# Designing a nanobody against a GIY-YIG domain-containing protein

The target is a GIY-YIG domain-containing protein from Pseudonocardiaceae: MSVYAYLVCDKNKRFMYLGKPVRDEDDSINRFSAGPGSNSANVELTKSLWKFLADNADGTFRVVYDHGREFDMITENYVEIGNDAIGAIDFPDYIRDWHG

The starting nanobody, numbered sequentially along its chain: QVQLVESGGGSVQAGGSLRLSCAASGTTSNYIVMGWFRQAPGKEREGVAALFIQSGTTYYADSVKGRFTVSLDNAKNTVYLQMNSLKPEDTALYYCAALVLHEISFDADLFLLYWGQGTQVTVSA

All structures and binding outcomes here come from computational prediction, and none has been measured.

## Around the target's F32 and W50

Does Q54G, the substitution in the first round, strengthen the binder's hold on the target? Yes, predicted binding is far stronger. In CDR2, Q54 rests against the target's N30, whereas glycine only grazes target residues R31 and F32. The binder's F111 gains the target's L7 and R62, although its D109 loses a backbone hydrogen bond and its W115 a contact. Removing the side chain may let the binder settle more comfortably. This variant becomes the running best.

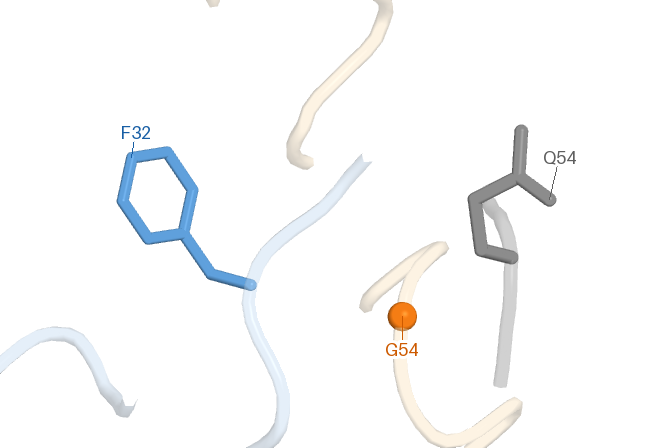
Q54G near the target's F32, with the old binder laid onto the new pose, the old side chain in gray, the new residue in orange and the target in blue. Each close-up shows one of several predicted models, with close polar atoms joined by dashes; the text follows the consensus of the predictions, so the two can differ.

Would one expect G35A+L113M to bind less well than the running best? Yes, far weaker binding is expected. G35 in CDR1 lies just within reach of the target's W50, and L113 in CDR3 packs against the target's L53, A57 and F61. The variant has no reliable modelled pose. Even a methyl group might crowd W50, but the methionine could also be responsible.

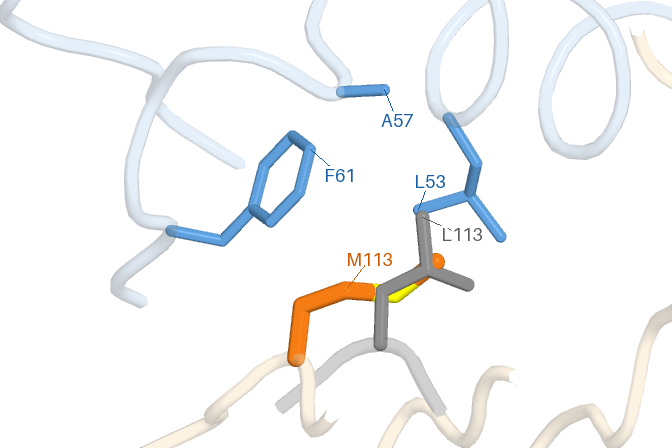
L113M beside the target's L53, A57 and F61.

Is Y59L good or bad for predicted binding? Very bad. The CDR2 tyrosine lies against the target's T46, K47, W50 and W98, and with leucine the model cannot place the binder with confidence. A broad aromatic ring probably covers this patch in a way that a shorter, branched side chain cannot.

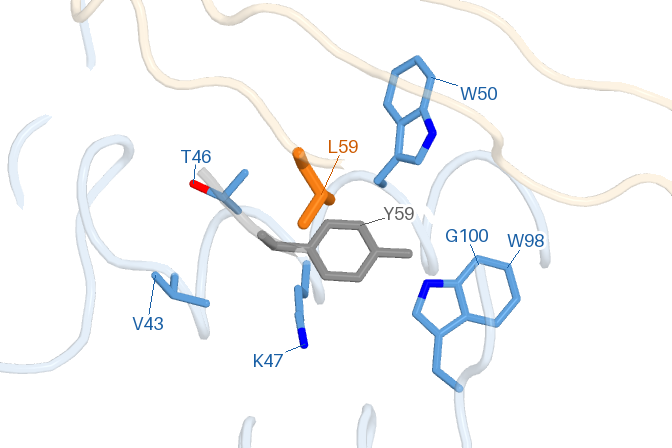
Y59L among the target's V43, T46, K47, W50, W98 and G100.

Would F52L+F111M be a step backward? No, it is a predicted step forward. In CDR2, F52 packs on the target's T46 and L49, which leucine only brushes. In CDR3, M111 gives up the target's L18 and F32 but keeps L7, F61, R62 and V63, along with the backbone hydrogen bond to F61. The binder's D109 regains its backbone bond to the target's V63. Slimmer side chains may let CDR3 lie better along this strand, though neither substitution can be credited alone. Both join the running best.

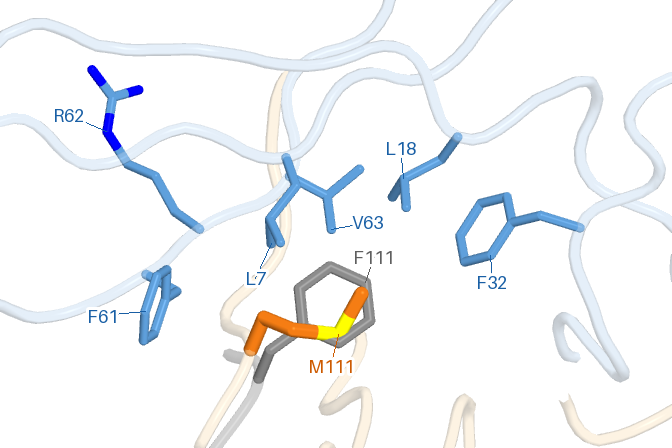
F111M with the target's L7, L18, F32, F61, R62 and V63.

Does V33L+L110E make this a weaker binder? Yes, it is modelled as weaker. Position 33 in CDR1 touches the target's L49 and W50 with either side chain, and position 110 in CDR3 stays at the fringe of the target's F61 and R62. Elsewhere, the binder's W36 and A97 lose contact with W50, and its G47 loses a backbone bond to the target's G100. The larger leucine may push the surfaces apart, but an effect of the new charge cannot be excluded.

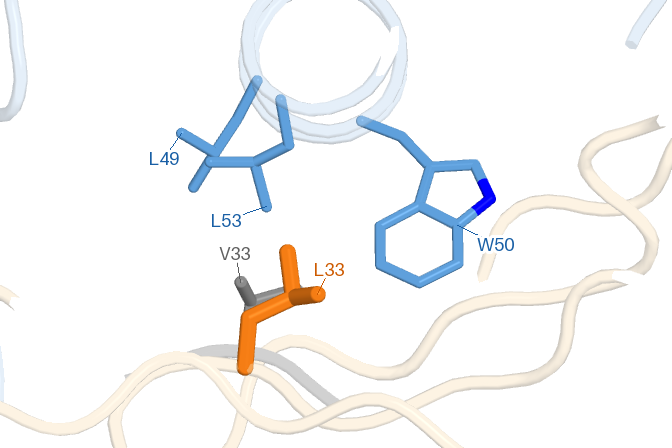
V33L next to the target's L49, W50 and L53.

## CDR2 and the target's helical surface

After G35D+T57D, does predicted binding go down? Yes, steeply, and no dependable pose emerges. One aspartate replaces the glycine beside the target's W50, and the other replaces a CDR2 threonine resting on the target's N42 and V43. Burying a charge against tryptophan would be costly, though this pair does not show which substitution does the damage.

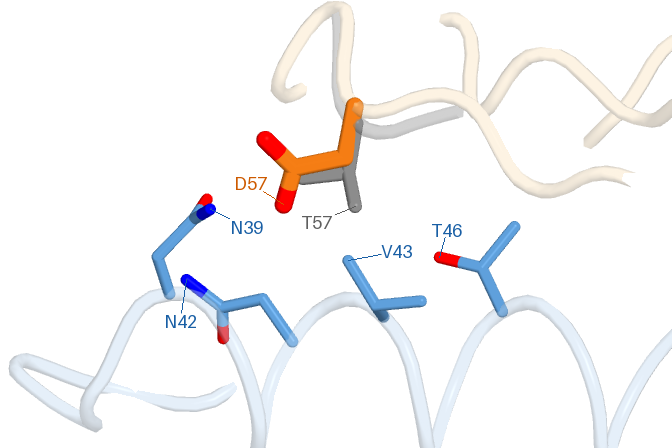
T57D near the target's N39, N42, V43 and T46, with the variant laid onto the earlier design's pose.

Does T57V tighten the binder's grip? No, predicted binding stays roughly where it was, and the running best is unchanged. Valine resembles threonine in shape and keeps the contacts with the target's N42 and V43. The hydroxyl therefore seems dispensable.

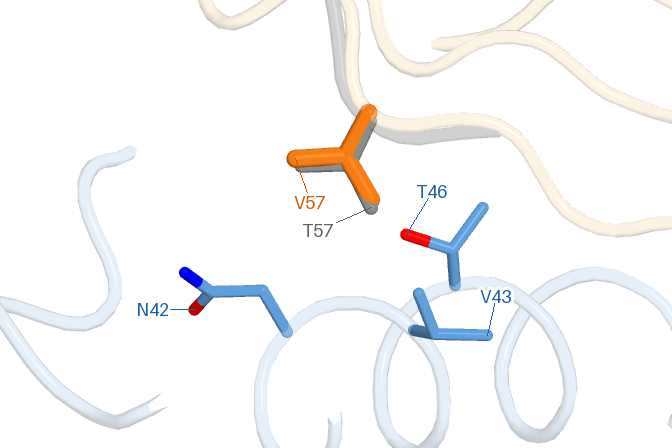
T57V beside the target's N42, V43 and T46.

Should Y59L, now made on the running best that carries L52 and M111, be expected to bind less well? Yes, much weaker binding is again expected. This time there is a pose to inspect: leucine reaches the target's T46, K47 and W50 but misses W98. The binder's W36 loses its backbone hydrogen bond to W50, and its T57 slides from the target's N42 and V43 to T46. Tyrosine appears to bridge the two tryptophans and hold its neighbors in position.

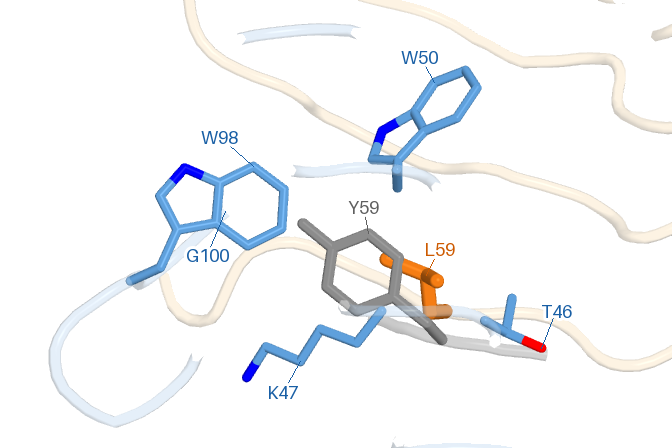
Y59L with the target's T46, K47, W50, W98 and G100.

## CDR3, the strand edge and the rim

Is F106W good or bad for binding? Neither, according to the prediction. F106 in CDR3 packs against the target's H67 and hydrogen-bonds to it through the backbone. Tryptophan lies against the target's G68 and R69 instead, apparently exchanging one peripheral contact for another of similar worth.

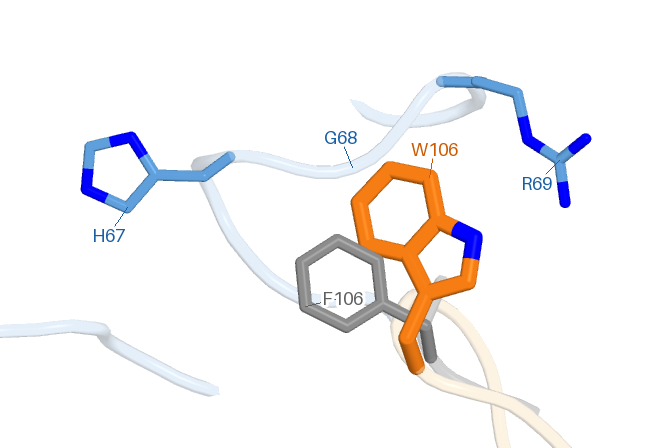
F106W near the target's H67, G68 and R69.

Would F106P set the binder back? No, in the model it is more like standing still. Proline abandons the target's H67 and scarcely reaches Y65. Since both enlarging and removing the aromatic ring make little difference, this position probably contributes little. F106 stays.

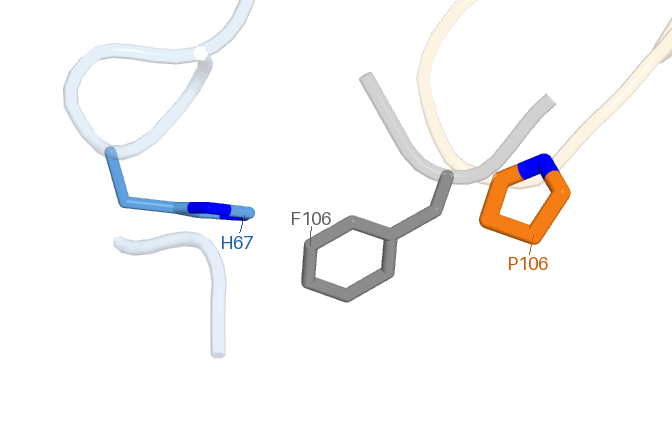
F106P near the target's H67.

Does T57S weaken the binder? No, computed binding is about the same. Serine loses the target's V43, keeps N42, and forms hydrogen bonds to the N42 backbone and to T46. Such bonds may only replace those otherwise made with water, so a new hydrogen bond need not be a gain. T57 is retained.

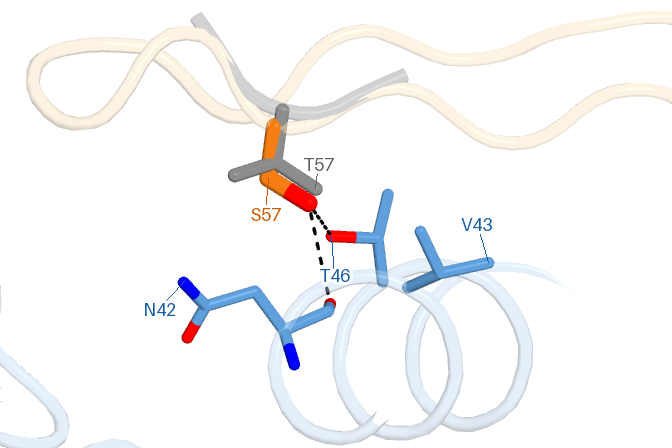
T57S with the target's N42, V43 and T46.

Does binding fall with H102Y+D109V, both in CDR3? No, it is predicted to rise. Neither histidine nor tyrosine at 102 makes a lasting target contact. V109 gives up aspartate's hydrogen bond and packing with the target's Y65, but packs on I29 and V63 and keeps the backbone bond to V63. Valine suits both an extended backbone and nonpolar neighbors, which makes it a plausible cause, although Y102 could act through the shape of the loop. Both are carried into the running best.

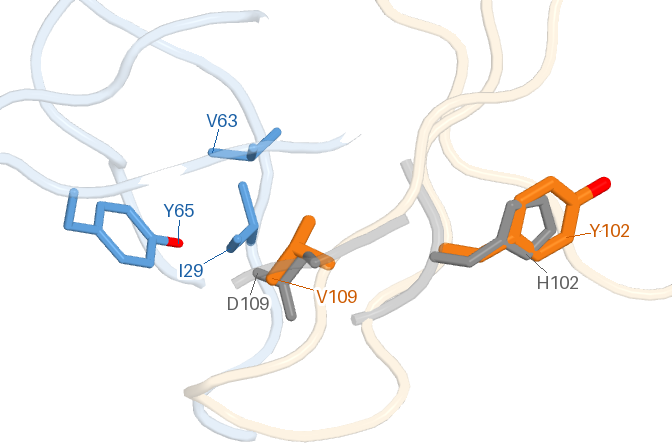
D109V and H102Y, shown with the target's I29, V63 and Y65.

## The W50 face and its surroundings

Does A97F+L113K, another CDR3 pair, strengthen the interaction? No, predicted binding becomes far weaker. A97 sits against the target's W50, and phenylalanine extends to L53 as well. K113 keeps the target's F61 but trades leucine's packing on L53 and A57 for hydrogen bonds to the backbone of N56, A57 and G59. The binder's W36 and G47 lose their backbone bonds to the target. Crowding at W50, a charge on a nonpolar patch, or both could outweigh the new contacts.

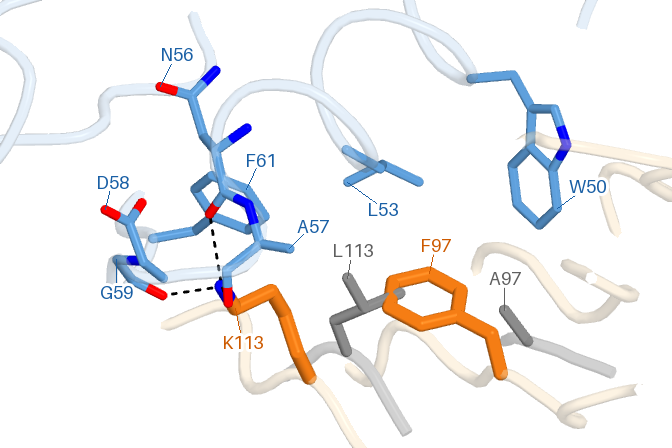
L113K and A97F with the target's W50, L53, N56, A57, G59 and F61.

Would one anticipate poorer binding from G35N+T57I than from the running best? Yes, far poorer binding is anticipated. N35 forms a hydrogen bond to the target's W50, but the binder's V33 loses L49 and W50, and its I32 loses the target's F32. I57 makes no steady contact where threonine touched the target's N42 and V43. A side chain at 35 may pry CDR1 away, though isoleucine's share is unresolved.

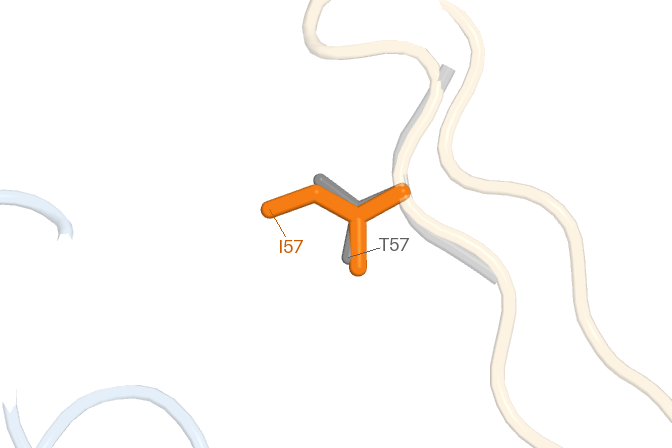
T57I, with the old binder laid onto the new pose and no target residue close enough to draw.

Is L52Y+V109I helpful or harmful? Neither, as modelled, and the pair is not adopted. Y52 packs on the target's L49 and hydrogen-bonds to the backbone of F32, where leucine made only glancing contacts. I109 keeps both its packing and its backbone bond with the target's V63, while exchanging I29 for Y65. The strand edge seems to accept either branched nonpolar residue.

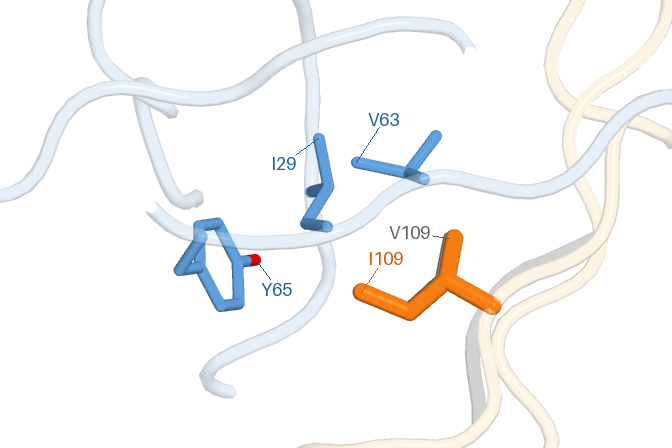
V109I beside the target's I29, V63 and Y65.

Would N30V+L113F be a step backward? No, the prediction barely moves, so the running best stands. The binder's N30, in CDR1, hydrogen-bonds to the backbone of the target's I29, whereas valine packs against the target's own N30. F113 keeps the target's L53 and F61 and swaps A57 for W50. That patch appears to have room for a larger hydrophobic side chain, with no evident benefit from this pair.

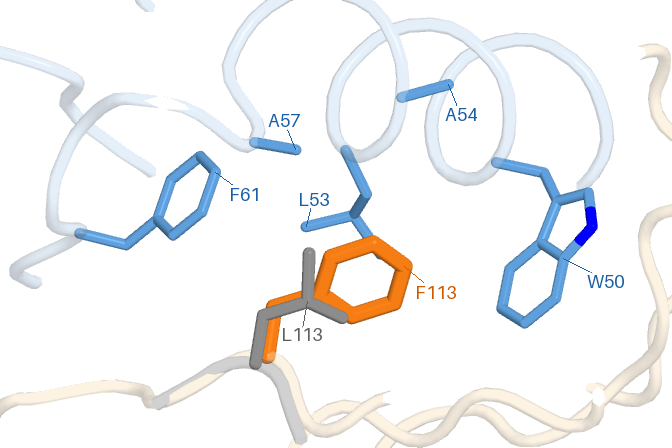
L113F among the target's W50, L53, A54, A57 and F61.

Does G35K make this a weaker binder? Yes, it is predicted to be far weaker, with no trustworthy pose. Here the glycine next to the target's W50 is replaced alone, so the loss belongs to this position. Alanine, aspartate and asparagine also appear only in much poorer variants, which suggests a lack of space whatever the chemistry.

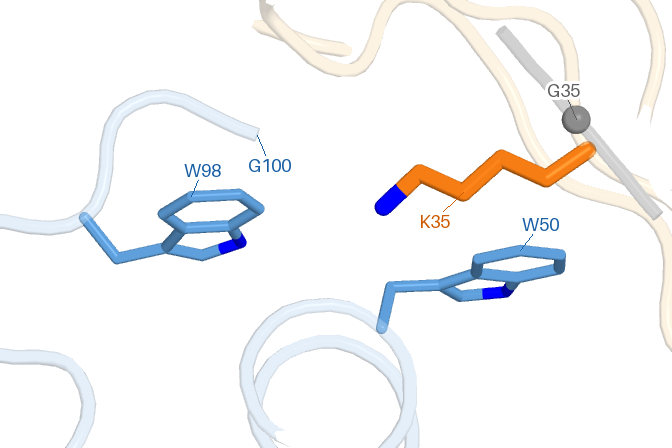
G35K near the target's W50, W98 and G100.

Does predicted binding drop after M111L? No, it stays level, and methionine is kept. Leucine preserves packing on the target's L7 and V63 and the backbone bond to F61, while exchanging F32 for R62. Either medium-sized nonpolar side chain seems adequate in this pocket.

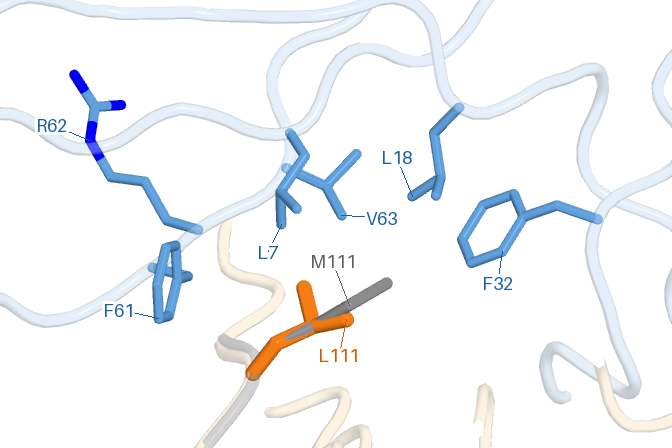
M111L with the target's L7, L18, F32, F61, R62 and V63.

Does M34W improve the binder's hold? No, modelled binding is essentially unchanged. Both residues at this CDR1 position only graze the target's W50, although the binder's N30 loses its hydrogen bond to the target's I29. The side chain probably points away from the interface, which would explain why bulk is tolerated so close to G35. M34 remains.

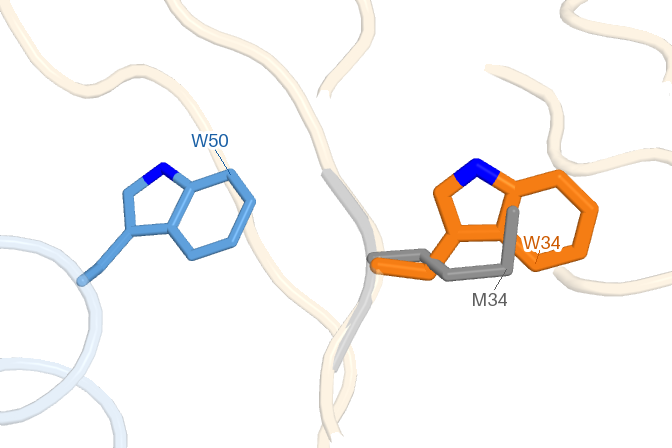
M34W near the target's W50.

## The interface as a whole

The best design overall carries F52L+Q54G+H102Y+D109V+F111M. It is predicted to bind far better than the starting nanobody, with a confidently modelled interface.

Its sequence is: QVQLVESGGGSVQAGGSLRLSCAASGTTSNYIVMGWFRQAPGKEREGVAALLIGSGTTYYADSVKGRFTVSLDNAKNTVYLQMNSLKPEDTALYYCAALVLYEISFDAVLMLLYWGQGTQVTVSA

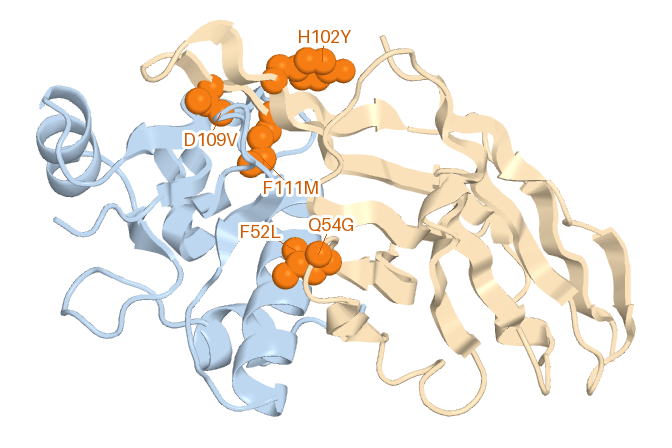
The final complex, with the target in pale blue, the binder in pale orange and the side chains that differ from the start as orange spheres.

The predictions favor a close, largely nonpolar fit around the target's W50. The binder's V33, F37, A50, Y59 and A97 pack against it, and the backbone of W36 supplies a hydrogen bond. Position 59 is best left as tyrosine, which also reaches the target's W98, and position 35 as glycine. Nearby in CDR2, glycine is clearly preferred to glutamine at 54, while threonine, valine and serine serve about equally at 57.

Along the target's F61 to V63 strand, the predictions favor backbone pairing from CDR3 supported by hydrophobic side chains: valine or isoleucine at 109, and methionine or leucine at 111. Leucine or phenylalanine at 113 covers the target's L53 and F61. Positions 34 and 106 tolerate the changes tried but gain nothing from them.

The modelled results argue most firmly against adding a side chain at 35 or replacing Y59 with leucine. Extra bulk at 33 or 97 and a charge at 57, 110 or 113 also call for caution, though each is seen only alongside another substitution. New hydrogen bonds do not appear to make up for disturbed packing around the target's W50.